Design review of a nanobody against a HicB-like antitoxin domain

The surface covered by this nanobody combined a helix bearing both hydrophobic and charged side chains with neighbouring strands and an acidic loop. It belongs to a protein containing the HicB-like antitoxin domain of a toxin-antitoxin system.

Target sequence: MRLVITMYPDDEDGGWVVECPAIPGCISEGDTKEEALENIQEAIVLCLDVRRAKGMPLIVETYEIEVAA

Starting nanobody: EVQLVESGGGLVQPGGSLTLSCAASGFISSDSFMAWYRQAPGKKRELVAGIVDEDNIIYMDSVKGRFTISRDNAKNSVYLQMNSLRAEDTAVYYCATEYKYDRSSRYNILRPLWGQGTLVTVSS

Predicted starting complex, target first:
Amino acid sequence: MRLVITMYPDDEDGGWVVECPAIPGCISEGDTKEEALENIQEAIVLCLDVRRAKGMPLIVETYEIEVAA
Amino acid sequence: EVQLVESGGGLVQPGGSLTLSCAASGFISSDSFMAWYRQAPGKKRELVAGIVDEDNIIYMDSVKGRFTISRDNAKNSVYLQMNSLRAEDTAVYYCATEYKYDRSSRYNILRPLWGQGTLVTVSS
């Protein structure tokens, strides 16, 4: 399974915050980008297993939209 | 900080049974996911069974009907009853729970919390 993740620096605590938008609440962190990528993979696996246990859809739908910017 | 401690692993013959226990050293929400994962040498770690409550339980296909996961919230514990054990069940078994914490009060960070593992060996 391939999933999009987003990552940004944590200006207050340092390091990186990483999220998986297709899985609500799936947020992790790392001191380096590499650590954050490893941690979000582990968090994703856990979130998917939680969703399977609850009988929920594994991921939410995502869409691309065009905006004037 | 919550710690998970597994016990109950050991050497058993094929067809035998073991009960694994995992005790948390602190508060675990009664609706948190708790699970057993396992990892055999040279293989990826895989989910064996997971539980939120009596109505929300998952098993991997190869253990259905042989393994039973249960949870005792009063004891902060999760159990795995393993029956009809086979050689392919040989692995280190890890207890895990979803662990969420606030980072700077802006968002909840999700990390799995893992125990140290307990070895189960099924050999004749």

All structures and binding changes here were computed, and none was measured. Residues are numbered sequentially along each chain, not by an antibody scheme.

In the starting model, the binder's CDR1, CDR2 and framework lay against the target helix from Glu42 to Lys54. CDR3 touched the same helix and extended across target Ile27 to Glu29, reaching Asp10, Glu12 and Asp13. Each candidate was made from the baseline, the best design so far, and compared with it.

With V52D, predicted binding deteriorated versus the baseline. Binder Val52, in CDR2, had packed against target Lys54. Aspartate could in principle pair with that lysine, but the complex was not modelled reliably enough to show such a pairing.

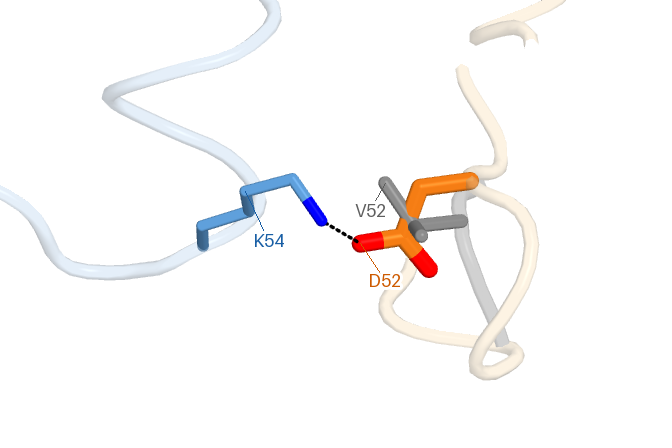
Close-up of V52D beside target Lys54, with the old side chain gray, the new one orange and the target residue blue. Each close-up shows one of several predicted models, with close polar atoms joined by dashes; the description keeps to bonds found in a majority of the models.

The predicted effect of V52L was unfavorable for binding. Leucine preserved the hydrophobic character of the valine beside target Lys54, yet the binder's placement became uncertain. Size or branching may therefore matter here as well as polarity.

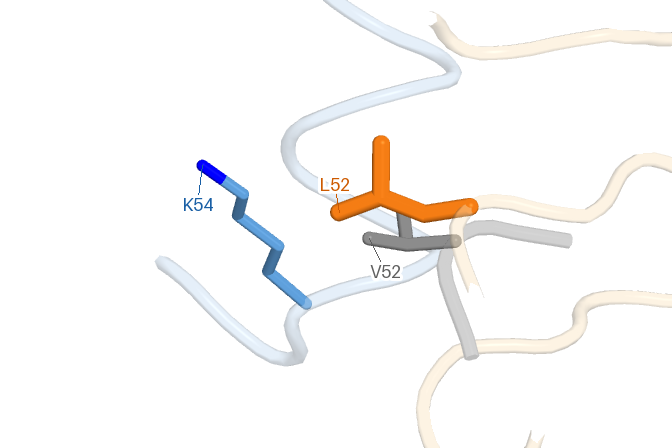
Close-up of V52L with target Lys54.

What F33V did was reduce predicted binding sharply. Binder Phe33, in CDR1, had rested on Leu46, Asp49, Val50 and Ala53 of the target helix. Valine probably could not span that patch, although there was no dependable structure in which to check.

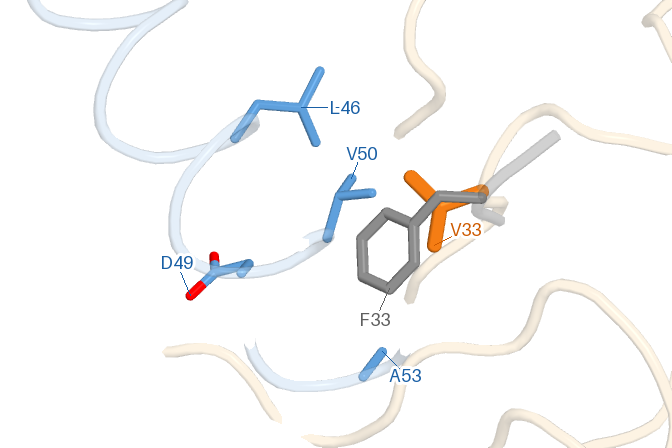
Close-up of F33V with target Leu46, Asp49, Val50 and Ala53.

Carrying V52E, the binder formed a weaker modelled interaction than the baseline did. Glutamate offered a longer reach toward target Lys54 than aspartate, but its contacts could not be assigned. The results at this position suggested that compact packing against the lysine suited the site better than an opposite charge or extra bulk.

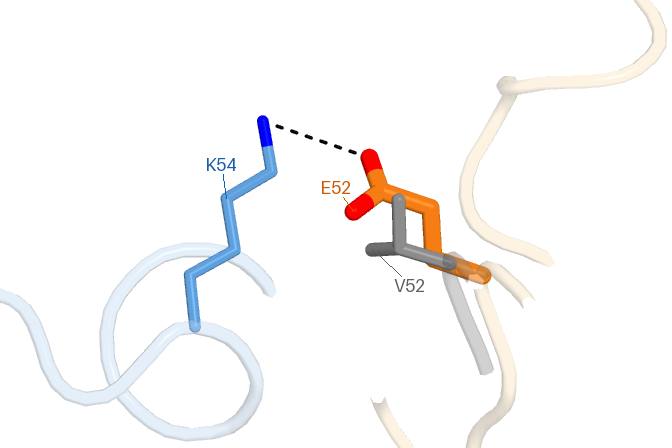
Close-up of V52E with target Lys54.

With E98W, computed binding fell below the baseline. Binder Glu98, in CDR3, had packed against target Leu46. The large indole ring may have been hard to accommodate beside the helix, but the predicted arrangement was too uncertain to confirm crowding.

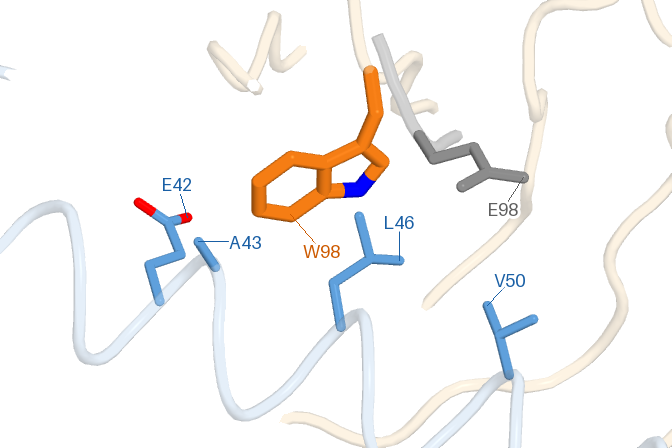
Close-up of E98W with target Glu42, Ala43, Leu46 and Val50.

F33L was predicted to be unfavorable for binding. It replaced the ring lying across the target helix with a branched side chain, and no trustworthy binding mode emerged. Together with the valine result, this suggested that hydrophobicity alone could not stand in for a broad, flat ring.

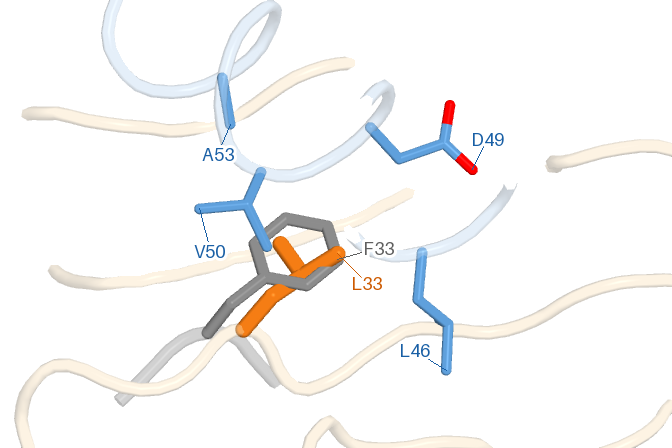
Close-up of F33L with target Leu46, Asp49, Val50 and Ala53.

What I109Q did was lower predicted binding. Binder Ile109, in CDR3, had lain along target Ile27, Ser28 and Glu29. A flexible, polar glutamine plausibly packed less well there, though its position was unresolved. The starting design remained the baseline.

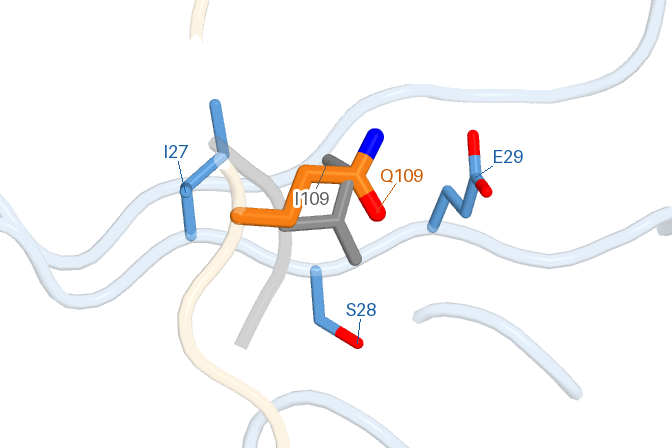
Close-up of I109Q with target Ile27, Ser28 and Glu29.

Carrying E98L, the binder formed a stronger predicted interaction and became the new baseline. Where glutamate had touched only target Leu46, leucine packed against Ala43, Leu46 and Cys47. The likely benefit was to cover a nonpolar patch without the cost of burying a charge.

The surrounding contacts shifted too. The backbone of binder Leu110 gained a hydrogen bond to target Ser28, binder Trp114 reached target Leu46, and binder Pro112 exchanged target Leu46 for Ala43. Binder Phe33 lost its packing with target Leu46 and Ala53.

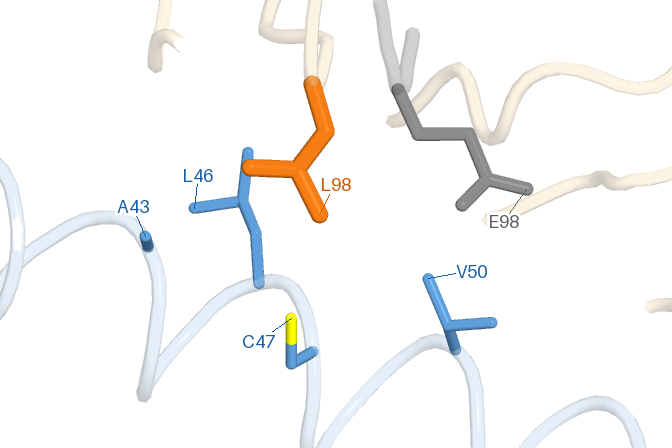
Close-up of E98L with target Ala43, Leu46, Cys47 and Val50.

With P112A, predicted binding improved over the baseline. Binder Pro112, late in CDR3, had been touching target Asn39, Glu42 and Ala43, whereas alanine sat against Glu42 and Leu46. A smaller residue without proline's backbone constraint may have let the loop settle better on the helix. E98L+P112A was carried forward.

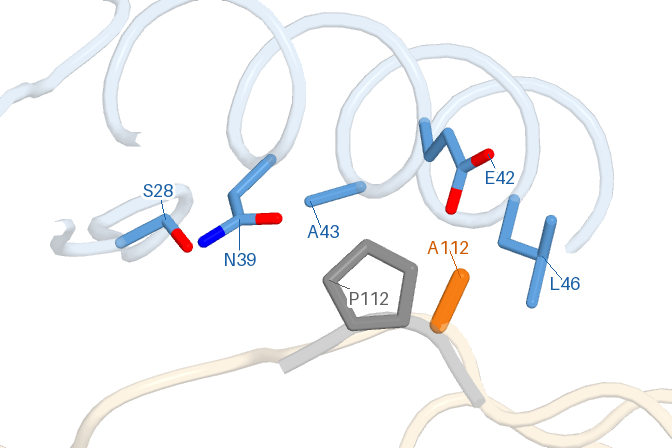
Close-up of P112A with target Ser28, Asn39, Glu42, Ala43 and Leu46.

On this baseline, the predicted effect of F33L was strongly unfavorable. Binder Phe33 had packed against target Asp49 and Val50, while leucine touched Leu46 and Val50. Elsewhere, binder Arg111 gained a salt bridge to target Glu29, and binder Tyr107 lost its packing with target Tyr8. These exchanges did not readily explain so large a drop, but the preference for phenylalanine held in both backgrounds.

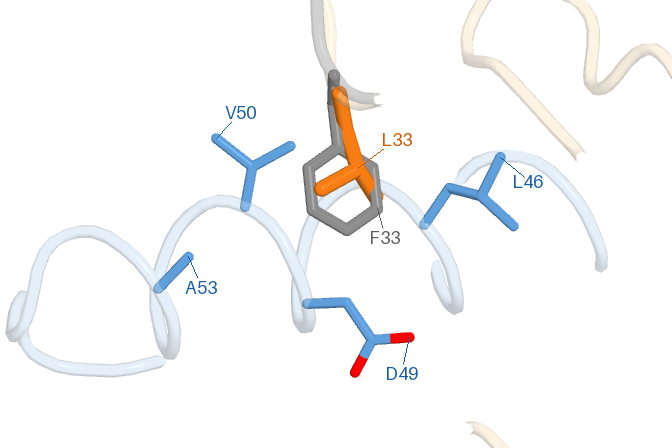
Close-up of F33L with target Leu46, Asp49, Val50 and Ala53.

What Y107D did was boost predicted binding. In the baseline, binder Tyr107 in CDR3 had packed against and hydrogen-bonded to target Tyr8, whereas aspartate made no persistent contact with the target. Nearby, binder Tyr101 gained packing with target Glu29, binder Ser104 a backbone hydrogen bond to target Asp13, and binder Ser105 a hydrogen bond to target Asp10. Binder Arg106 lost its salt bridges to target Asp10 and Glu12, along with its packing against Glu12.

The benefit thus seemed indirect, perhaps arising from a rearrangement of CDR3 over the acidic patch. E98L+P112A+Y107D became the baseline.

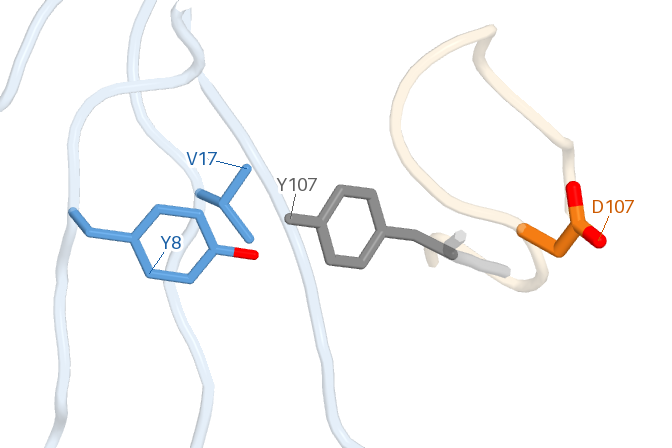
Close-up of Y107D with target Tyr8 and Val17.

Carrying R103K, the binder formed a modelled interaction that roughly matched the baseline. Binder Arg103, in CDR3, had made salt bridges to target Asp10, Asp13 and Glu29. Lysine kept those to Asp10 and Glu29 and still packed against Asp13 and Glu29, but lost the salt bridge and backbone hydrogen bond to Asp13. A long, positive side chain appeared sufficient, and the baseline kept arginine.

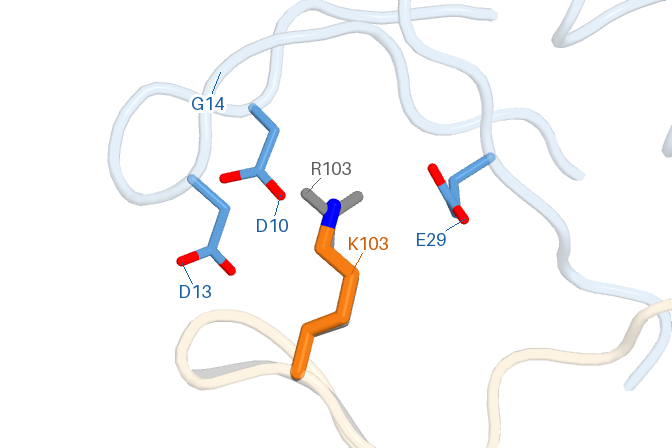
Close-up of R103K with target Asp10, Asp13, Gly14 and Glu29.

With L98V, predicted binding deteriorated versus the baseline. Valine retained the contact with target Leu46 but lost Ala43 and Cys47. Although hydrophobic, it was apparently too short to cover the patch that leucine reached.

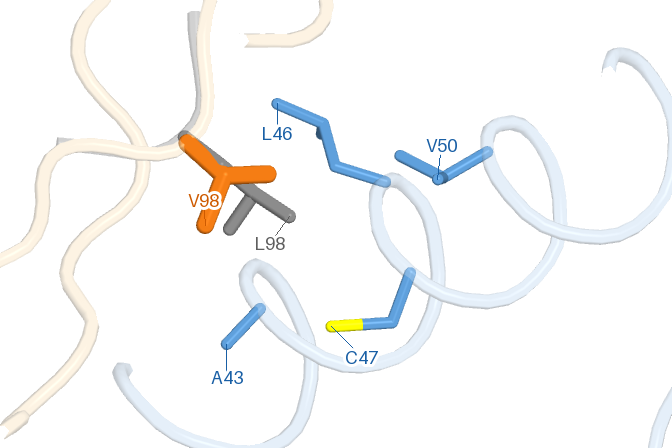
Close-up of L98V with target Ala43, Leu46, Cys47 and Val50.

The computed effect of R106K was about neutral for binding. In this baseline, binder Arg106 in CDR3 formed a salt bridge with target Glu19 and packed against Ile27. Lysine did the same, consistent with both residues offering a positive charge on a hydrocarbon stem. The mutation was not carried forward.

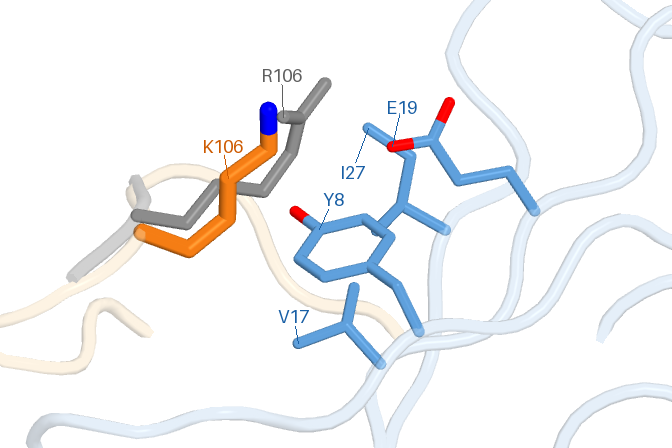
Close-up of R106K with target Tyr8, Val17, Glu19 and Ile27.

I58L basically left predicted binding as it was. Binder Ile58, in CDR2, had rested against target Arg52 and Ala53, and leucine kept these contacts while adding Asp49. The site seemed to accept either hydrophobic shape, and the baseline was unchanged.

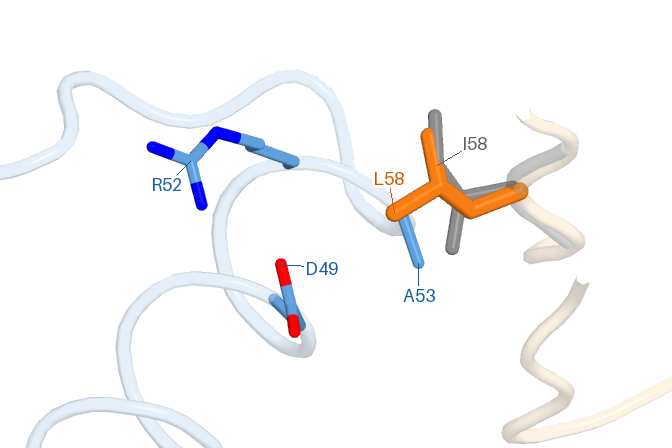
Close-up of I58L with target Asp49, Arg52 and Ala53.

Carrying L98E, the binder formed a weaker predicted interaction than the baseline did. The restored glutamate touched target Leu46 but not Ala43 or Cys47. Binder Tyr37 shifted its packing from target Leu46 to Val45, and binder Trp114 also lost Leu46. The reversal indicated that leucine still contributed after the other CDR3 mutations were in place.

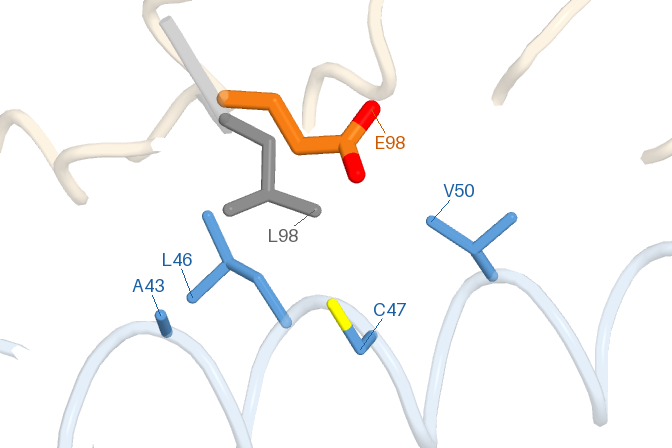
Close-up of L98E with target Ala43, Leu46, Cys47 and Val50.

The best design overall was E98L+P112A+Y107D, with a confidently modelled interface and far better predicted binding than the start.

Final nanobody: EVQLVESGGGLVQPGGSLTLSCAASGFISSDSFMAWYRQAPGKKRELVAGIVDEDNIIYMDSVKGRFTISRDNAKNSVYLQMNSLRAEDTAVYYCATLYKYDRSSRDNILRALWGQGTLVTVSS

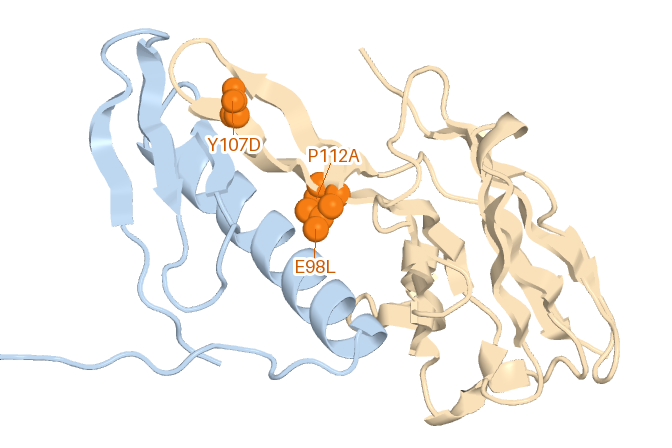
The whole final complex, with the target pale blue, the binder pale orange and the side chains of E98L+P112A+Y107D as orange spheres.

Along the target helix, the predictions favored hydrophobic side chains of well-matched size. Binder position 98 did best with leucine against target Ala43, Leu46 and Cys47, position 33 with phenylalanine against Asp49 and Val50, and position 52 with valine against Lys54. Alanine was preferred to proline at binder position 112, while position 58 accepted isoleucine or leucine. Framework Tyr37 and Trp114 of the binder hydrogen-bonded to target Asp49 and Glu42 respectively, but were never varied.

Over the target's strands and acidic loop, the predictions favored isoleucine at binder position 109, beside the backbone pairing of binder Leu110 with target Ile27. Arginine and lysine served about equally at binder positions 103 and 106, where no uncharged residue was tried. Aspartate was preferred to tyrosine at binder position 107, which apparently did not need to touch the target.

The binder changes to avoid, on these predictions, were smaller aliphatic residues at 33, acids or leucine at 52, glutamine at 109, and acidic glutamate, short valine or bulky tryptophan at 98.